User: I have a nanobody and its target, a CDI immunity protein domain-containing protein from Coriobacteriia, and I want to learn what makes the binder better.
Target: MKKMQIVLDEEKVLREGMHDLDKMQALIDEILVDEGKLVKGENGFYYPNDYEDGFVAFMSSALILSDYDWFLDNVDTWLWYNSDDYPEDACVEDAKEFFLRNRRKTA
Starting nanobody: QVQLQESGGGLVQAGGSLRLSCAASGNIFRLKVMGWYRQAPGKEREFVAAINRRGFTFYADSVKGRFTISRDNAKNTVYLQMNSLKPEDTAVYYCASDYFSYWGQGTQVTVSS

Co-folded model of the target and the binder:
């Protein structure tokens, strides 16, 4: 099953005090659930809905989130599981590594 | 709502190039992601390319290395440069925004052998 995991670095967010952790999570859910129509599960997982191809929703959500420095600076775990026809752990992509590799630094 | 207007489609010989354009108007807050998908007769729609405002891109494997997506944020316009075209690229190409919930009318691309 295709899925995406997003977990914020809560210790960093609370230590630095620059952002409200609950507001950040609400913005992530607005992007993935409210707009993207993905289904939120446990432990930061998001799943496709029953009637739409999850690829566009995951890809669009990832591209939107990657525009935000508050997200890129504070995400701890960001994985995209692409395993419809494979063992669940065979096609895991590290989205955090992918987007940080090409990121322009902010001041 | 968002209005999307595609242009630049046409007939081209295999190995040739075309550049598609998509101008967006209306609710610009719905333009965080812009992109393209295509549909050939009798086939399901196929993702082609997408780009965010910062310029990160994502491509379908079938077009990687041949197609380039770019955008002009000041004009709310996205472009698809299609090089090394093949007959299997023949389709109606649709511009889309964000979660691909807003579509243009499509532009026909026909690649003859």
């Amino acid at each position: 099953m295709k899925k995406m995991q997003i977990v914020l670095d809560e210790e960093k967010v609370l230590r630095e005090g620059m952002h409200d952790l609950d507001k950040m999570q609400a913005l992530i859910d607005e992007i993935l659930v409210d707009e993207g129509k993905l289904v939120k599960g446990e432990n930061g997982f998001y799943y496709p809905n029953d009637y739409e191809d999850g690829f566009v929703a995951f890809m669009s959500s990832a591209l939107i989130l990657s525009d935000y420095d508050w997200f890129l600076d504070n995400v701890d775990t960001w994985l995209w599981y692409n395993s419809d026809d494979y063992p669940e752990d065979a096609c895991v992509e590290d989205a955090k590594e992918f987007f940080l590799r090409n990121r322009r630094k902010t001041a | 709502q968002v209005q999307l207007q595609e242009s630049g489609g046409g007939l081209v010989q295999a190995g040739g190039s075309l550049r598609l354009s998509c101008a967006a108007s209306g609710n610009i807050f719905r333009l965080k992601v812009m992109g393209w998908y295509r549909q050939a007769p009798g086939k399901e729609r196929e993702f082609v390319a997408a780009i965010n405002r910062r310029g990160f891109t994502f491509y379908a494997d079938s077009v990687k290395g041949r197609f380039t997506i770019s955008r002009d944020n000041a004009k709310n316009t996205v472009y698809l440069q299609m090089n090394s075209l093949k007959p299997e690229d023949t389709a109606v190409y649709y511009c889309a925004s964000d979660y691909f919930s807003y579509w243009g009318q499509g532009t026909q691309v026909t690649v003859s052998s």
Where does the nanobody sit?

Model: Mostly on target helices, around Ile31, Glu35, Phe55, Met59, Leu63, Ile64, Asp67 and Phe99, with loop residue Arg103 nearby. It is a greasy surface edged with acids. The nanobody's three CDR loops and its framework Phe47 all contribute. Residues are numbered sequentially along each chain. Structures and outcomes here are all computed by a structure prediction model; no experiment has checked them.

User: What happens with R30H + R54L + F56P?

Model: In the starting nanobody, Arg30 forms a salt bridge with target Glu35. Arg54 hydrogen-bonds around target Ser66 and Asp67 and pairs with Asp69, though it also sits near the like-charged Arg103. Phe56 packs against target Phe99 and Asn102. With all three changed, predicted binding is sharply reduced, and the model finds no reliable placement for the binder. Losing Arg54's charge and Phe56's ring together may be too much, but the changes can't be separated. The start remains the current lead.

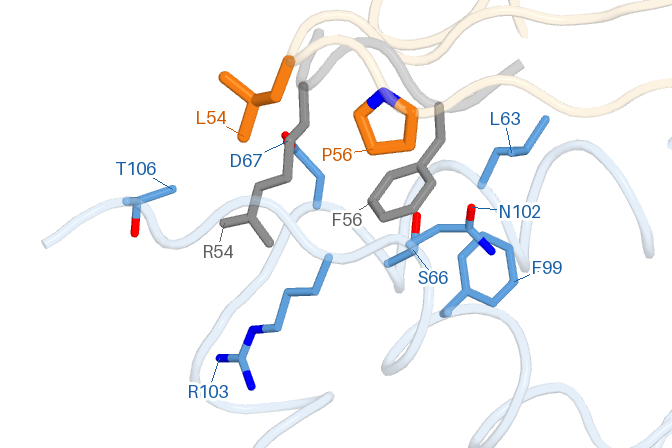
R54L + F56P, with the old side chains in gray, the new ones in orange and target residues including Asp67, Phe99 and Asn102 in blue. Only one of the repeated predictions is pictured each time, with dashes for its possible hydrogen bonds; the description keeps to bonds found in a majority of the models.

User: And a gentler change, R53K?

Model: Binder Arg53 only grazes target Asp67. Predicted binding is unchanged, so the lead stays. Lys53 makes the same marginal contact, probably because it keeps the positive charge. Elsewhere, the backbone hydrogen bond from binder Asp98 to target Ser60 disappears, with no visible cost.

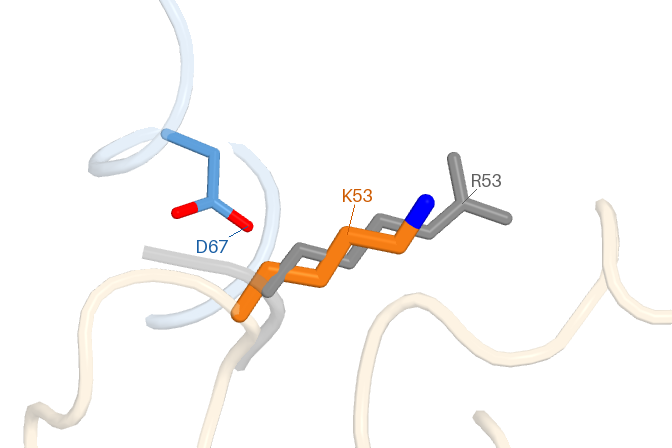
R53K beside target Asp67.

User: What about F56L + F58W + D98K?

Model: Phe56 lies on target Phe99 and Asn102, Phe58 packs against Phe55, Met59 and Trp80, and Asp98 bonds to Ser60 through its own backbone. Predicted affinity falls steeply, and again no dependable pose emerges. The design is dropped. It combines a smaller side chain, a larger one and a reversed charge, so the contacts can't say which does the damage.

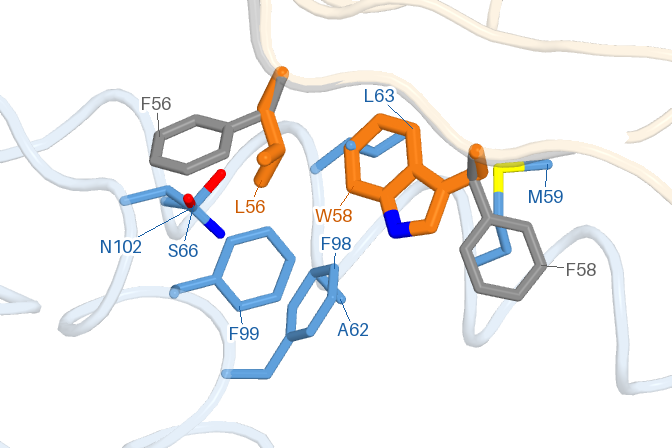
F56L + F58W laid onto the earlier design's pose, near target Met59, Leu63, Phe99 and Asn102.

User: Does K32R matter, given that both residues are positive?

Model: Lys32 packs on target Ile64 without pairing with an acid. After the change, predicted binding is improved, and this design becomes the current lead. Arg32 keeps the Ile64 contact and adds a salt bridge with target Glu35, a likely reason for the gain. Nearby, binder Tyr99 gains a backbone hydrogen bond to Ser60 but loses its side-chain bond to Ser61, and Asp98 loses its own backbone bond to Ser60.

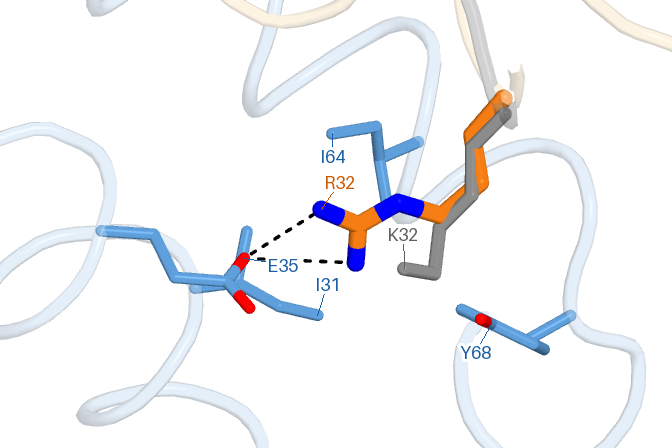
K32R near target Glu35 and Ile64.

User: On that lead, what does R54S + F58L + Y99R do?

Model: Arg54 still contacts target Asp67 and pairs with Asp69. Phe58 packs on Met59 and Trp80. Tyr99 reaches the backbone of Ile31 and lies against Glu35, Gly36, Ala57, Ser60 and Ile64. The design comes out level with the lead in predicted affinity, so it isn't carried forward. Ser54 hydrogen-bonds to Asp67, Leu58 moves onto Leu63 and Phe98, and Arg99 forms a salt bridge with Glu35 plus bonds to Ser60 and Ser61. These new contacts may offset what is lost, including Val33 on Ile64 and Ala50 on Met59.

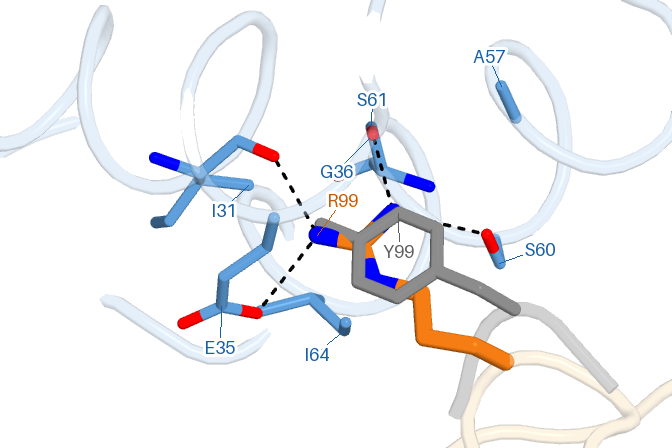
Y99R near target Ile31, Glu35, Ser60 and Ser61.

User: Suppose the change is N52H + Y99F + F100Y?

Model: Asn52 is well connected: its side chain bonds to the backbone of target Leu63 and to Ser66 and Asp67. Tyr99 makes the contacts just described, and Phe100 packs on Val56 and Met59. This design does far worse than the lead, with predicted binding sharply reduced and no trustworthy pose. Histidine is bulkier than asparagine and might disturb that polar cluster, but three changes at once leave the cause open.

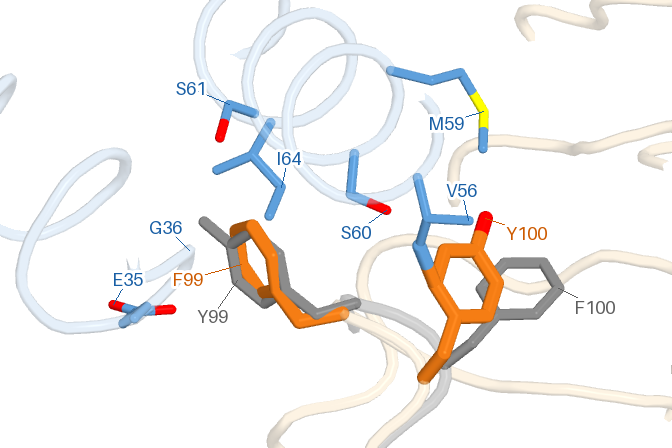
Y99F + F100Y near target Glu35, Val56, Met59 and Ser60.

User: How about valine in three places, F56V + F58V + D98V?

Model: Phe56 covers target Phe99 and Asn102, Phe58 covers Met59 and Trp80, and Asp98 now hardly reaches Ile64. Predicted affinity drops heavily, and the model can't settle the complex. The lead holds. Valine is much smaller than phenylalanine, so shrinking both aromatic positions together may leave the greasy surface poorly filled. The change at Asp98 can't be excluded.

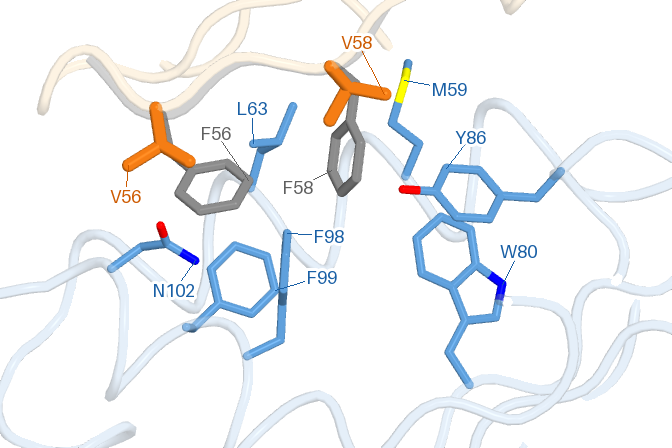
F56V + F58V laid onto the earlier design's pose, near target Met59, Trp80, Phe99 and Asn102.

User: And R30Y + N52F + F100V?

Model: Arg30 pairs with target Glu35, Asn52 holds its polar cluster at Leu63, Ser66 and Asp67, and Phe100 packs on Val56 and Met59. The result is another large fall in predicted binding, with no reliable pose, and the lead is kept. Phenylalanine's side chain can't replace Asn52's hydrogen bonds, which may contribute, though the other two changes are tangled up with it.

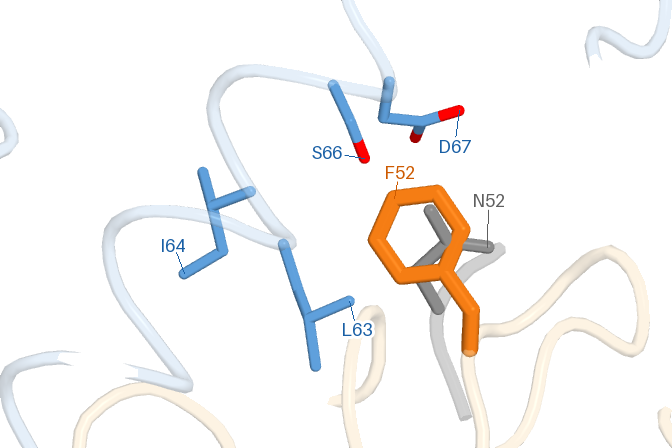
N52F near target Leu63, Ser66 and Asp67.

User: Can we isolate position 52 with N52H alone?

Model: Yes. Only Asn52 changes, with its bonds to the Leu63 backbone, Ser66 and Asp67. Predicted affinity still falls sharply, and the placement is lost, so the lead stays. This time the single change accounts for the result. Histidine is polar too, so its larger ring is the likelier problem.

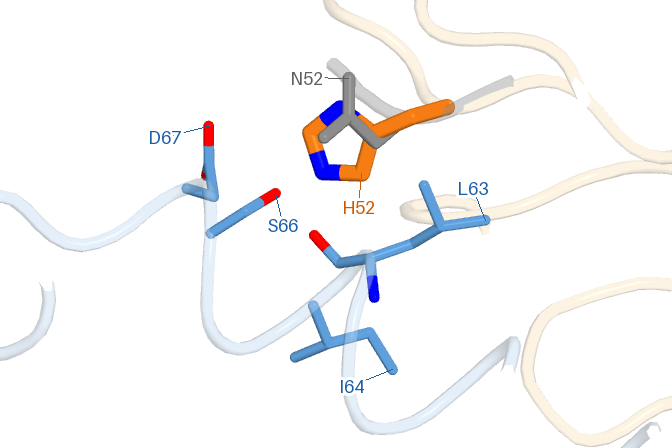
N52H near target Leu63, Ser66 and Asp67.

User: What if Phe58 gains a hydroxyl, F58Y?

Model: Phe58 packs on target Met59 and Trp80. Predicted binding is unchanged, and the lead isn't replaced. Tyr58 touches both residues and Phe55 as well, which suggests that keeping an aromatic ring is enough here.

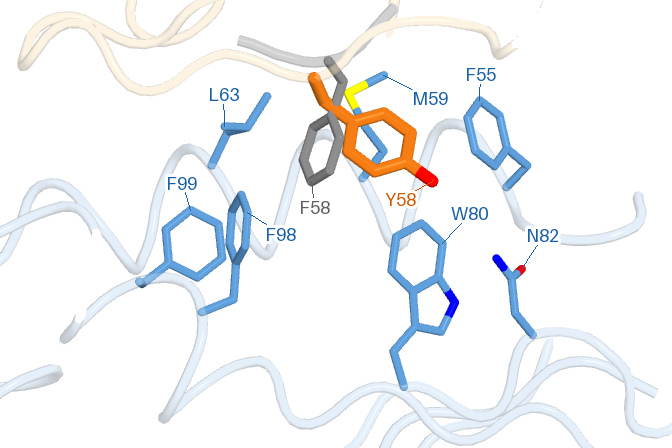
F58Y near target Phe55, Met59 and Trp80.

User: Would a greasy residue do at position 32, with R32F?

Model: Arg32 pairs with target Glu35 and packs on Ile64. Predicted affinity falls, clearly but not drastically, so arginine stays. Phe32 rests on Ile64 and Tyr68 but has no charge to offer Glu35, the probable weakness. Tyr99 and Asp98 regain bonds to Ser61 and Ser60, while Asn52 and Arg54 lose hydrogen bonds to Asp67.

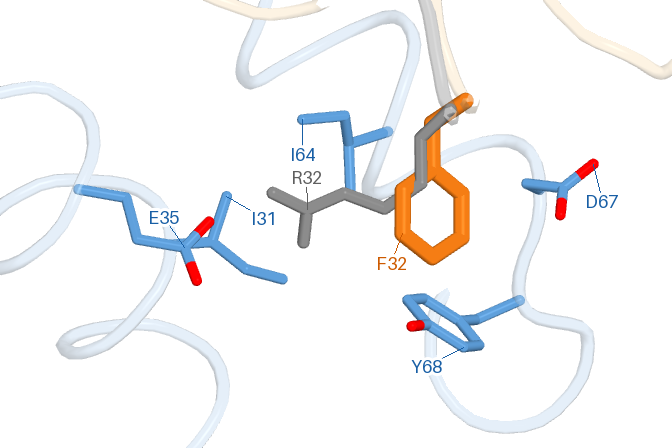
R32F near target Glu35, Ile64 and Tyr68.

User: Back to position 52: what about N52T?

Model: Asn52 has the same bonds to the Leu63 backbone, Ser66 and Asp67. With threonine, predicted binding is about the same, and the lead remains. Thr52 still packs on Leu63 and Asp67 and bonds to Asp67, though it gives up the other two partners. A small polar side chain seems to suffice. Ala50 also loses Met59, and Phe58 loses Trp80.

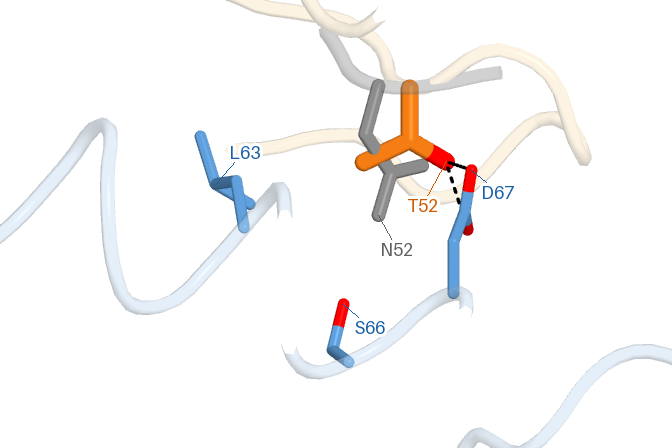
N52T near target Leu63, Ser66 and Asp67.

User: Can a larger ring help in R30F + N52H + F56W?

Model: Arg30 pairs with target Glu35, Asn52 bonds around Leu63, Ser66 and Asp67, and Phe56 packs on Phe99 and Asn102. Predicted binding is sharply reduced, and the design is set aside. Trp56 does spread over Leu63, Phe98, Phe99 and Asn102. But Phe30 finds no lasting partner, His52 loses Ser66 and Asp67, and Arg54 loses its salt bridge with Asp69. N52H also fails alone, so it is a plausible contributor, though not a proven sole cause.

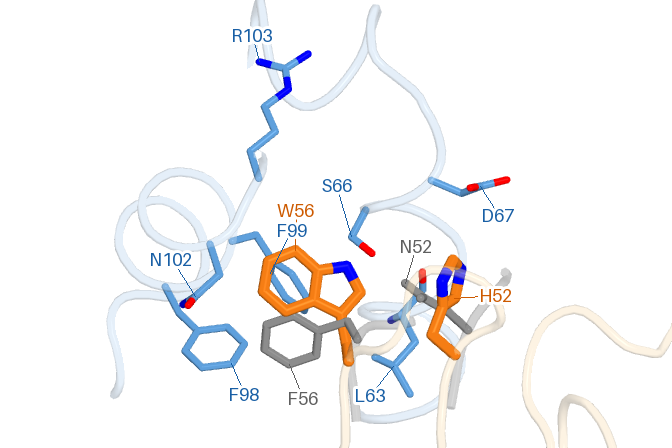
N52H + F56W near target Leu63, Asp67, Phe99 and Asn102.

User: Does Tyr99 need its hydroxyl? Try Y99M.

Model: Tyr99 bonds to the backbone of target Ile31 and to Ser60, and packs along Glu35, Gly36, Ala57 and Ile64. Predicted affinity holds steady, so the lead is unchanged. Met99 forms no hydrogen bonds but packs on Ile31, Glu35, Gly36, Ser60 and Ser61. Its long, greasy side chain probably compensates.

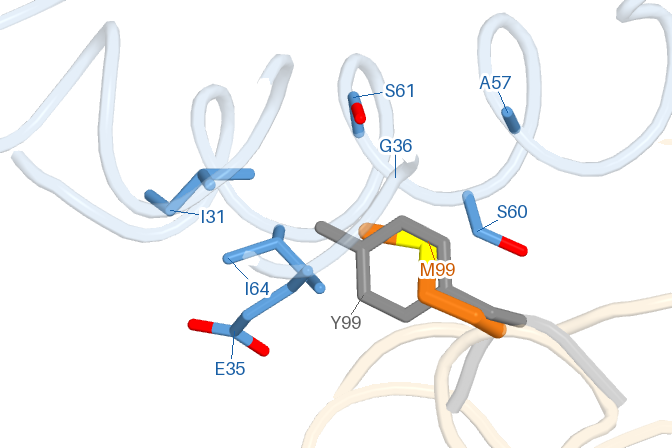
Y99M near target Ile31, Glu35, Gly36 and Ser60.

User: What about R54S + F56I + D98E?

Model: Arg54 contacts target Asp67 and Asp69 but lies near Arg103, Phe56 packs on Phe99 and Asn102, and Asp98 barely meets Ile64. Predicted binding is improved, and this becomes the current lead. Ser54 bonds to Asp67, Ile56 keeps both old neighbours and adds Leu63, and Glu98 packs on Ile64. Tyr99 regains Ser61, while Phe100 loses Val56 and Met59. The added greasy contact from Ile56 may help, but the three changes share the credit.

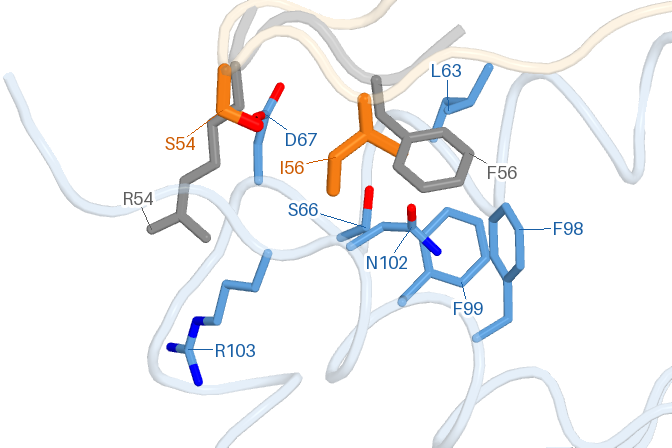
R54S + F56I near target Leu63, Asp67, Phe99 and Arg103.

User: And M34L, on the new lead?

Model: Met34 has no steady contact with the target, and neither does Leu34. Predicted affinity is unchanged, so the lead stays. Swapping one greasy residue for another away from the interface would be expected to matter little, even though Val33 loses Ile64.

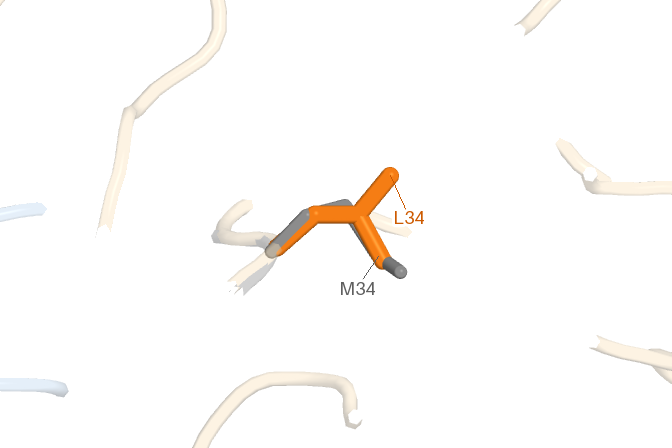
M34L, with no target residue close enough to be drawn.

User: What does R32H + S54H + F58K do?

Model: Arg32 pairs with target Glu35 and packs on Ile64, Ser54 bonds to Asp67, and Phe58 packs on Phe55 and Met59. Predicted binding is sharply reduced, and the binder moves to a different pose. His32 meets Tyr86 and Asp89, His54 touches nothing steadily, and Lys58 rests on Val56. A charged lysine suits a greasy patch poorly, which may contribute, but the changes aren't separated.

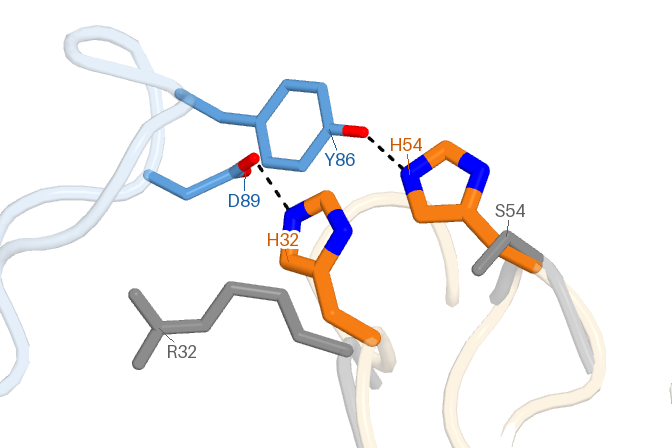
R32H + S54H with the old binder laid onto the new pose, near target Tyr86 and Asp89.

User: So which design is best overall?

Model: The one that joins K32R to R54S + F56I + D98E. Its predicted binding is far better than the start's.
Final nanobody: QVQLQESGGGLVQAGGSLRLSCAASGNIFRLRVMGWYRQAPGKEREFVAAINRSGITFYADSVKGRFTISRDNAKNTVYLQMNSLKPEDTAVYYCASEYFSYWGQGTQVTVSS

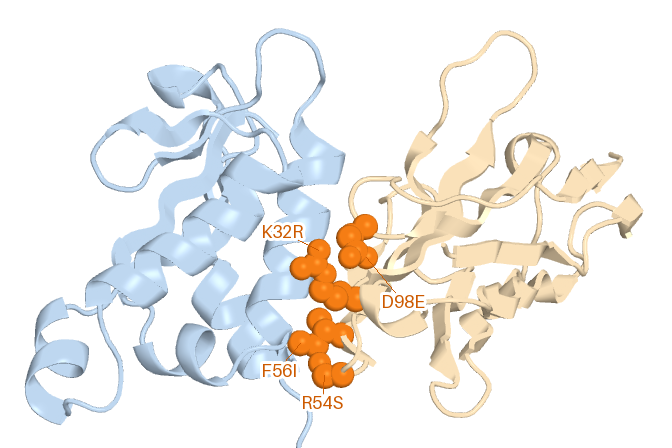
The whole final complex, with the target in pale blue, the binder in pale orange and the side chains that differ from the start as orange spheres.

User: What does this target want from a binder?

Model: The predictions favor arginine at position 32, where it can pair with target Glu35 and still pack on Ile64; lysine and phenylalanine both do less well. At position 52, they favor a small polar residue, asparagine or threonine, beside Leu63 and Asp67, and warn against histidine.

Position 58 should stay greasy over Phe55 and Met59. Tyrosine matches phenylalanine, and leucine is tolerated in a combination, while valine and lysine appear only in failing groups. At position 56, isoleucine belongs to the best design, facing Leu63, Phe99 and Asn102, but its own share is unknown. So is that of Ser54, which bonds to Asp67, and of Glu98.

Position 99 is forgiving: tyrosine and methionine perform alike, and arginine is tolerated in a combination. Arg30 and Phe100 change only within failing groups, so their own importance is unresolved. Above all, the predictions favor keeping the contacts with Glu35 and Asp67 while covering the greasy helices between them.